**Reading a nanobody interface on a GroES co-chaperonin, one swap at a time**

Q53 is the residue to notice first on this target. It is polar and sits in a loop beside the greasy V54, and in the starting design four binder residues meet it: T50 through a hydrogen bond, N56 through a backbone hydrogen bond, and L33 and R58 by packing. The target is GroS, the GroES (HSP10) co-chaperonin, here from an uncultured Caudovirales phage; proteins of this family cap the chaperonin GroEL during protein folding. The binder is a nanobody of 118 residues, which reaches the target with its three variable loops, CDR1, CDR2 and CDR3. Each chain is numbered sequentially from its first residue.

Target sequence: MSEVTPIRKQILVAQIARQTVSSGGIIIEGARSVANNETARVLAIGSEVTDVQVGDEVLLDWAKGSPVTIDGQQRIIIKEEFIIAVIDRD

Starting design: EVQLVESGGGLVQPGGSLRLSCTASGMTSRIKLMGWYRQAPGNQRELAATISNRGNTRYADSVKGRFTISRDKNTVYLQMNSLKPEDTAVYYCHLKKLISPDYLASYWGQGTQVTVSS

The predicted pose of the binder on its target:
Amino acid sequence: MSEVTPIRKQILVAQIARQTVSSGGIIIEGARSVANNETARVLAIGSEVTDVQVGDEVLLDWAKGSPVTIDGQQRIIIKEEFIIAVIDRD
Amino acid sequence: EVQLVESGGGLVQPGGSLRLSCTASGMTSRIKLMGWYRQAPGNQRELAATISNRGNTRYADSVKGRFTISRDKNTVYLQMNSLKPEDTAVYYCHLKKLISPDYLASYWGQGTQVTVSS
């Protein structure tokens, strides 16, 4: 099993698949459509990253991410500057 | 299974120092984050400090400048200087470990009491 460690200000994330629930209770599991409602989990950070930590859930500009495949799984590497926000969920 | 063993708590006078340590043992592969949370009587458990496997640190505002987190392999340390009565709490070692391609699991120690009183 391979382990990837981002360098400098790079961040490794995994996209979070979420069920989308409308006000009418309709669930759209696993679908990706318009990007700005999808979030990611920070799995690893480069040594120069200062604004996020491992384990954070984040919003990011998906157009700026570089897709990579690690052990058959697609992940995203993205520069810290393209992380938009850290999400607090209770 | 991973286990966490804390040590270093105790009673000190205000202005004193303590150094906490915590060693992770067992299934310690893919530990991405280690740190310390604390819980005072009547309060919720709160973050004190974290350190990533790359050395990136985060501190609660209430301890910044007084506490220093460091890590050597699977052992994390918290150097607590200039201790105040408000720092009195049970301090819990915490880690996050990657257990599947996209899931970080949390593991907790049993806690060590730190008491700051004159």

Structures and outcomes alike are computed, not measured: the effect of each swap was judged from how a structure prediction model rated the resulting interface. Each design below was made from the best design so far.

1. The first design combined three CDR3 swaps: K to Y at position 96, L to H at position 98 and P to T at position 101. Together they are predicted to be deleterious, so the starting design remained the best. Before the swaps, P101 packed against the target's Q73 and made a backbone hydrogen bond to R75, while K96 and L98 only grazed G55 and L43. The new loop was not placed with confidence, so its contacts cannot be read. Putting a polar histidine near greasy L43 may have cost something, but the three swaps cannot be separated.

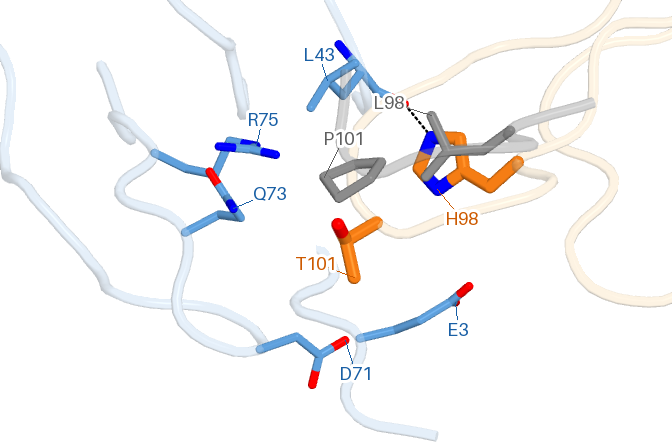
Close-up of P101T and L98H, with the old side chains in gray, the new ones in orange and the target's E3, L43, D71, Q73 and R75 in blue. Throughout, dashed lines are the polar contacts of just the one model drawn; the text goes by what most predictions agree on, which may be fewer bonds.

2. The next design carried R to G at position 30 in CDR1, R to K at position 58 in CDR2 and S to D at position 106 in CDR3. The set is predicted to be neutral, and the best design so far was kept. R30 had packed on the target's M1 and hydrogen-bonded to its backbone; G30 lost both contacts. K58 still packed on Q53 but no longer formed the salt bridge that R58 had made with D56. Residue 106 touched nothing before or after. The lost contacts were perhaps worth little, though one swap could have masked another.

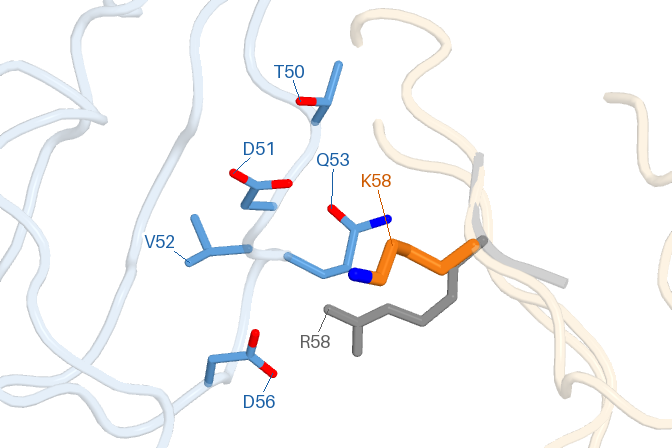
Close-up of R58K with the target's T50, D51, V52, Q53 and D56.

3. A single swap followed in CDR2, T to Q at position 50. It made a poorer predicted binder, and the best design so far stood. The binder's T50 had hydrogen-bonded to the target's Q53. Glutamine can also form hydrogen bonds, but no reliable placement emerged for it. Since it is polar like threonine but longer, the likeliest difficulty is size.

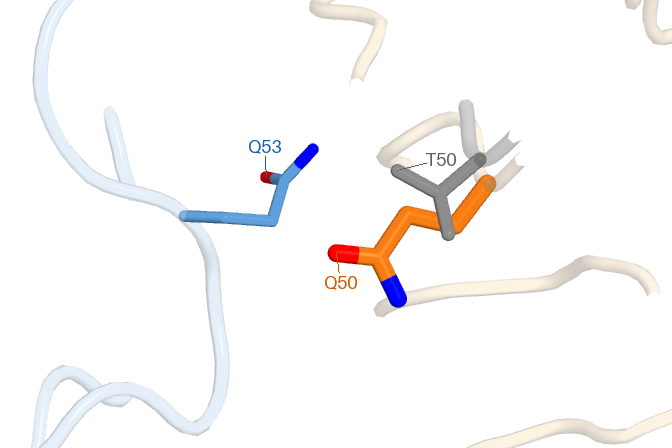
Close-up of T50Q with the target's Q53.

4. Here P was changed to R at position 101, in CDR3. The swap is predicted to be beneficial, and this became the best design so far. R101 kept what P101 had, the packing on Q73 and the backbone hydrogen bond to R75, and its side chain added a hydrogen bond to the backbone of Q15. Nearby, L98 now packed on L43, while L104 let go of V54. The gain probably comes from the long, polar arginine side chain reaching a partner that proline could not.

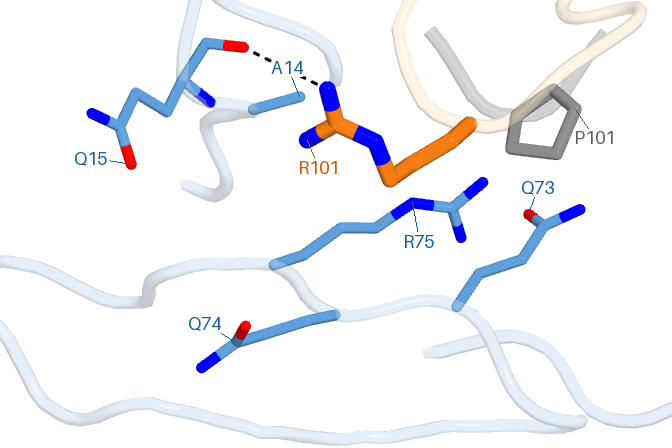
Close-up of P101R with the target's A14, Q15, Q73, Q74 and R75.

5. Two CDR2 swaps came together, S to T at position 52 and N to V at position 56. The pair is predicted to be helpful and was carried forward as the best design so far. T52 packed on the target's I45, which S52 had only brushed. V56 gave up N56's packing on I45 and its hydrogen bonds to G46, V49 and Q53, and packed on S47 instead. Around them, N53 gained a hydrogen bond to E3, and R58 exchanged its contacts with Q53 and D56 for the backbone of V49 and the side of the target's T50. These new contacts may repay the lost ones, but the two swaps were not tested apart.

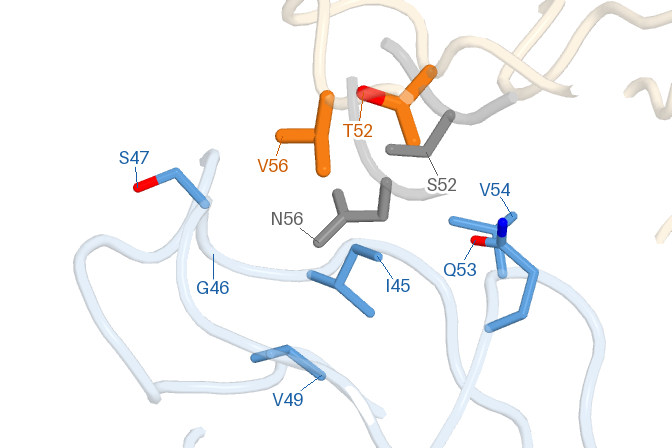
Close-up of N56V and S52T with the target's I45, G46, S47, V49, Q53 and V54.

6. This design paired R to G at position 30 with R to V at position 101. It is a poorer predicted binder, so both arginines stayed. G30 lost R30's packing on M1. V101 kept the backbone hydrogen bond to R75 but lost the side-chain hydrogen bond to the backbone of Q15, along with the packing on A17 and Q73. Because R30G had also been part of the neutral second design, the loss at position 101 is the likelier cause, though that earlier test was on a different background.

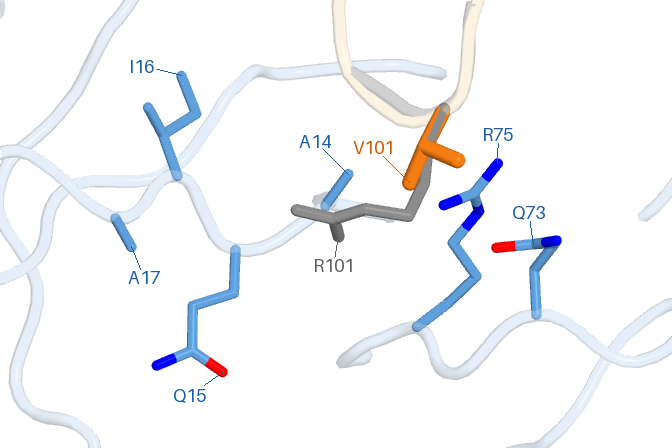
Close-up of R101V with the target's A14, Q15, I16, A17, Q73 and R75.

7. Next came one conservative swap in CDR2, R to K at position 54. It is predicted to be strongly deleterious, and the best design so far kept R54. That arginine had packed on the target's T5. Lysine carries the same positive charge, yet the model could not settle the variant against the target. The contacts do not explain so large a drop.

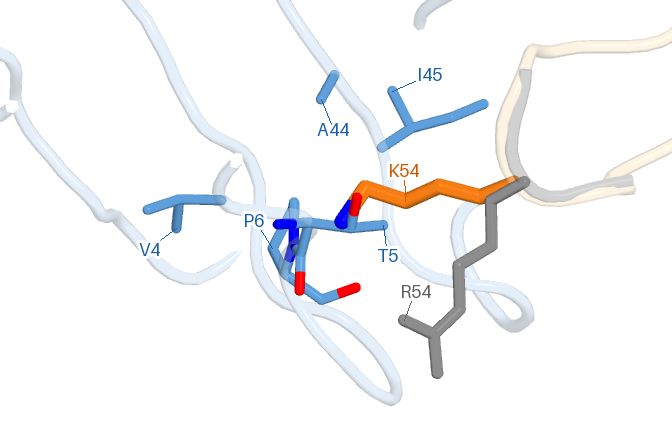
Close-up of R54K, laid onto the earlier design's pose, with the target's V4, T5, P6, A44 and I45.

8. In CDR3, I was changed to V at position 99. The swap is predicted to be harmless but no improvement, so I99 was retained. Neither side chain had a steady contact with the target. Both are greasy and differ only slightly in size, which fits the lack of effect.

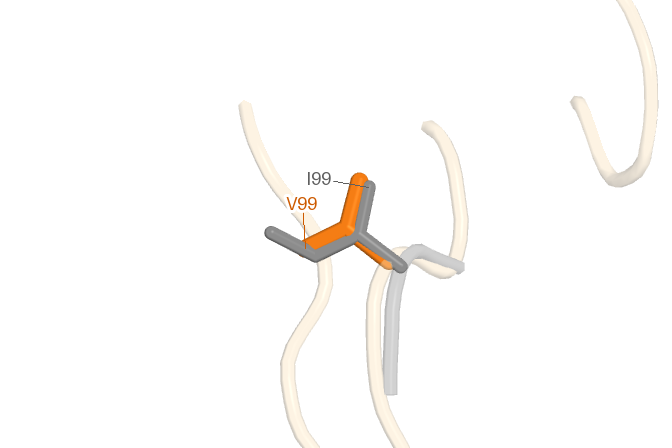
Close-up of I99V, where no target residue is close enough to be drawn.

9. Three CDR2 residues changed at once: T to V at position 50, T to Y at position 52 and R to W at position 58. The result is a much poorer predicted binder, and none of the swaps was kept. The old T50 hydrogen-bonded to Q53, T52 packed on I45, and R58 hydrogen-bonded to the backbone of V49 and V52. No trustworthy arrangement replaced these contacts. Valine and tryptophan cannot supply the hydrogen bonds made by the side chains they replaced, a plausible part of the loss, but the share of each swap is unknown.

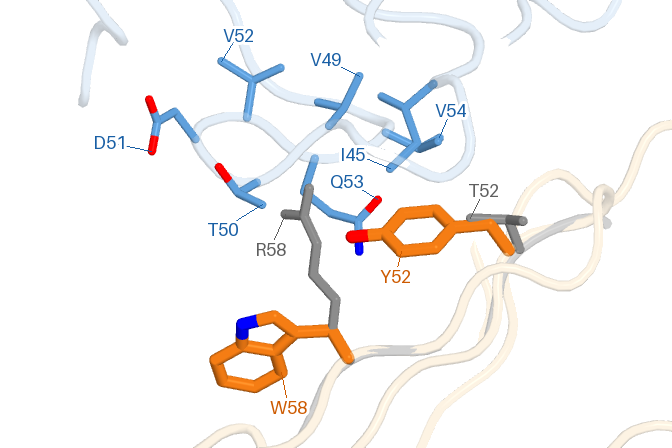
Close-up of R58W and T52Y, laid onto the earlier design's pose, with the target's I45, V49, T50, D51, V52, Q53 and V54.

10. Another CDR2 design put L in place of N at position 53 and L in place of R at position 58. The pair is predicted to be severely harmful, and the best design so far was unchanged. N53 had hydrogen-bonded to the target's E3, and R58 to the backbone of V49 and V52. Leucine's side chain can do neither, which probably matters here, though the two losses cannot be weighed separately.

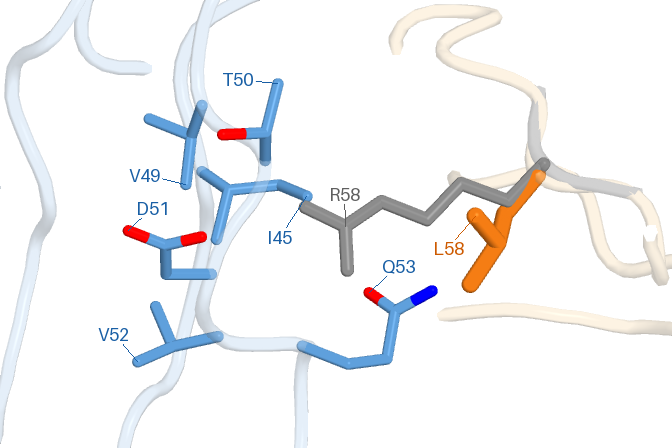
Close-up of R58L, laid onto the earlier design's pose, with the target's I45, V49, T50, D51, V52 and Q53.

11. At position 103 in CDR3, Y was changed to F, which removes a single hydroxyl group. The swap is predicted to be deleterious, and Y103 stayed. Both side chains only skimmed the target's R41, so the contacts give no reason for the loss. The hydroxyl may matter in some way that the contacts do not show.

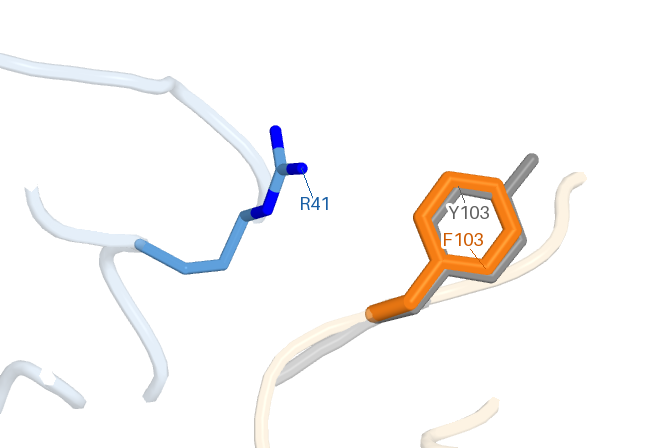
Close-up of Y103F with the target's R41.

12. Three swaps were then made together: R to K at position 30, N to D at position 53 and R to K at position 54. This is a better predicted binder, and it became the best design so far. K54 packed on T5 as R54 had, and added a salt bridge with E3. D53 lost N53's hydrogen bond to E3 and left two negative charges close together, while K30 no longer packed on M1. V56 also gained packing on I45, and L104 on G55. R54K alone had been strongly unfavorable on this same background, so its effect seems to depend on one or both companions; which one is unresolved.

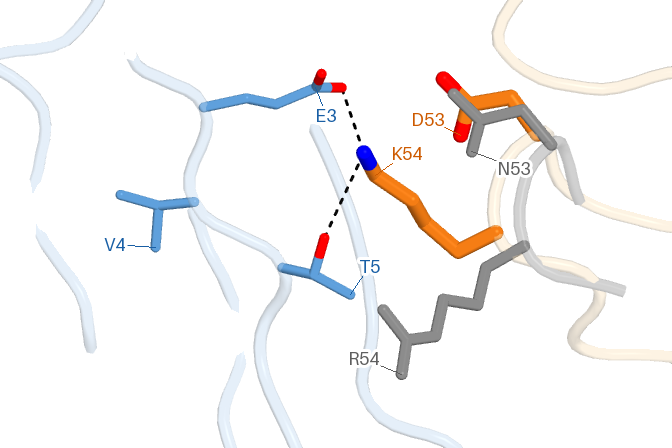
Close-up of R54K and N53D with the target's E3, V4 and T5.

13. Two CDR3 swaps followed, R to K at position 101 and L to G at position 104. Together they are predicted to be highly deleterious, and neither was carried forward. R101 had bonded to the backbone of Q15 and, through its own backbone, to R75, despite sitting near that residue's like charge. L104 had packed on R41 and G55. The new loop had no dependable position. Glycine has no side chain to pack with, a likely cost, but K101 may share the blame.

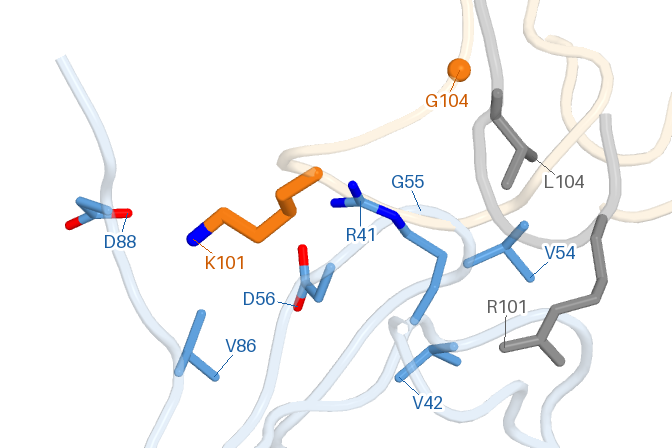
Close-up of R101K and L104G, laid onto the earlier design's pose, with the target's R41, V42, V54, G55, D56, V86 and D88.

14. A lone swap in CDR3 changed D to Y at position 102. It is predicted to be very harmful, so D102 was kept. The aspartate had packed on the target's I16 and made a backbone hydrogen bond to R41. With tyrosine the interface could not be modelled with confidence. Tyrosine is far bulkier and lacks the negative charge, and either difference could be responsible.

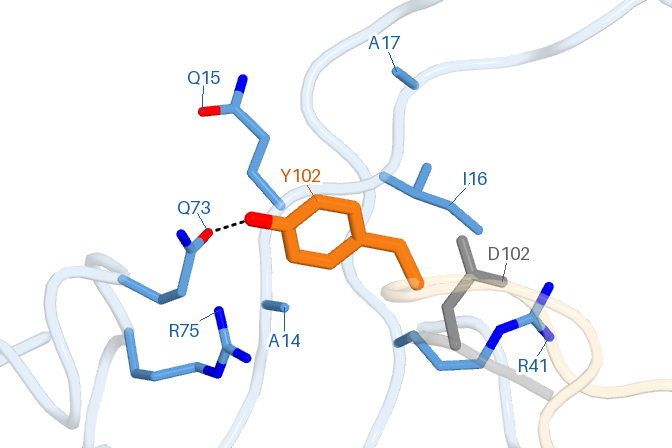
Close-up of D102Y with the target's A14, Q15, I16, A17, R41, Q73 and R75.

15. This design joined L to D at position 33 in CDR1, R to L at position 58 in CDR2 and D to G at position 102 in CDR3. It is a far poorer predicted binder, and the best design so far held. L33 had packed on Q53 and V54, R58 had bonded to the backbone of V49 and V52, and D102 had met I16 and R41. No clear contacts took their place. A charged aspartate is a poor match for greasy V54, but three swaps at once hide the main culprit.

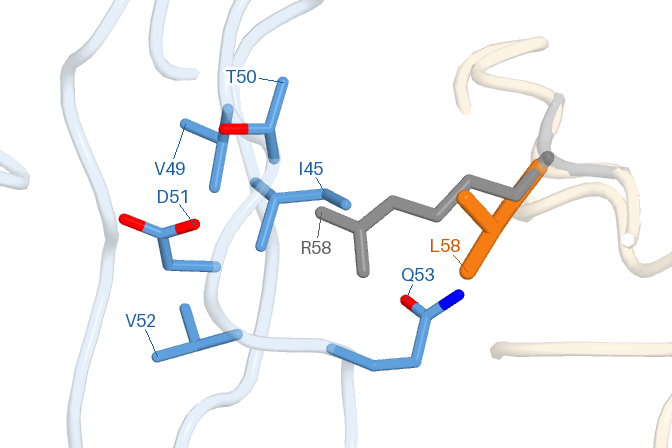
Close-up of R58L, laid onto the earlier design's pose, with the target's I45, V49, T50, D51, V52 and Q53.

16. In CDR1, K was changed to L at position 32. The swap is predicted to be beneficial and was carried forward. In the starting design K32 had formed a salt bridge with E3, but in the best design so far it merely hovered near L43 and V54. L32 packed on L43. T52 also gained V54 and K54 gained A44, while L104 lost G55. A greasy side chain probably suits this greasy patch better than a charged one.

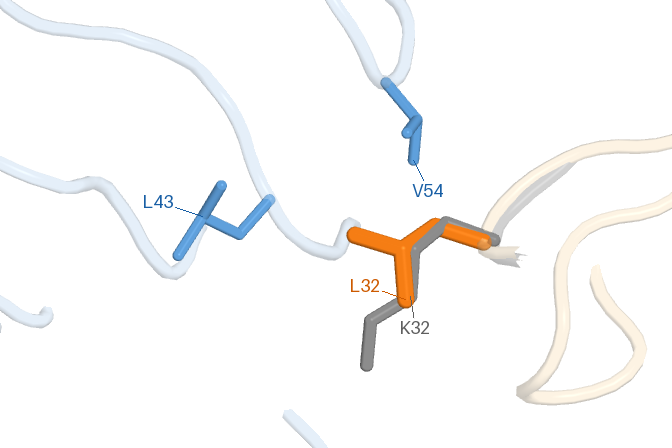
Close-up of K32L with the target's L43 and V54.

This last design is the overall best, and it is predicted to be a far better binder than the starting design.

Final design: EVQLVESGGGLVQPGGSLRLSCTASGMTSKILLMGWYRQAPGNQRELAATITDKGVTRYADSVKGRFTISRDKNTVYLQMNSLKPEDTAVYYCHLKKLISRDYLASYWGQGTQVTVSS

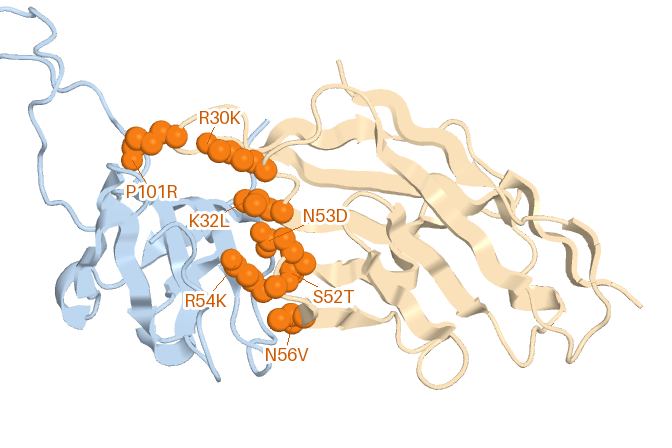
The whole final complex, with the target in pale blue, the binder in pale orange and the side chains that differ from the start as orange spheres.

What this target wants, as far as the predictions show, is a greasy center with polar and charged contacts around it. Near L43 and V54, they favor leucine at positions 32 and 33; aspartate at 33 appeared only in a failing trio. In CDR2, they favor a small threonine at 50, where glutamine did worse by itself, and threonine at 52 with valine at 56, a pair tested only together. Arginine at 58 looks valuable for reaching the backbone of V49 and V52: leucine and tryptophan there always came in losing combinations, while lysine was tolerated in an early trio. Lysine at 54 can pair with E3, but it is favored only alongside D53 and K30.

In CDR3, arginine at 101 is the clearest gain, and threonine, valine and lysine there all came in poorer combinations. Aspartate at 102 should be kept, since tyrosine alone was very costly. Leucine at 104 and tyrosine at 103 are also favored, the latter for reasons the contacts leave open. The predictions advise against bulk at 50 and 102, against giving up the hydrogen-bonding side chains at 58 and 101, and against assuming that a swap which fails alone will fail in every company.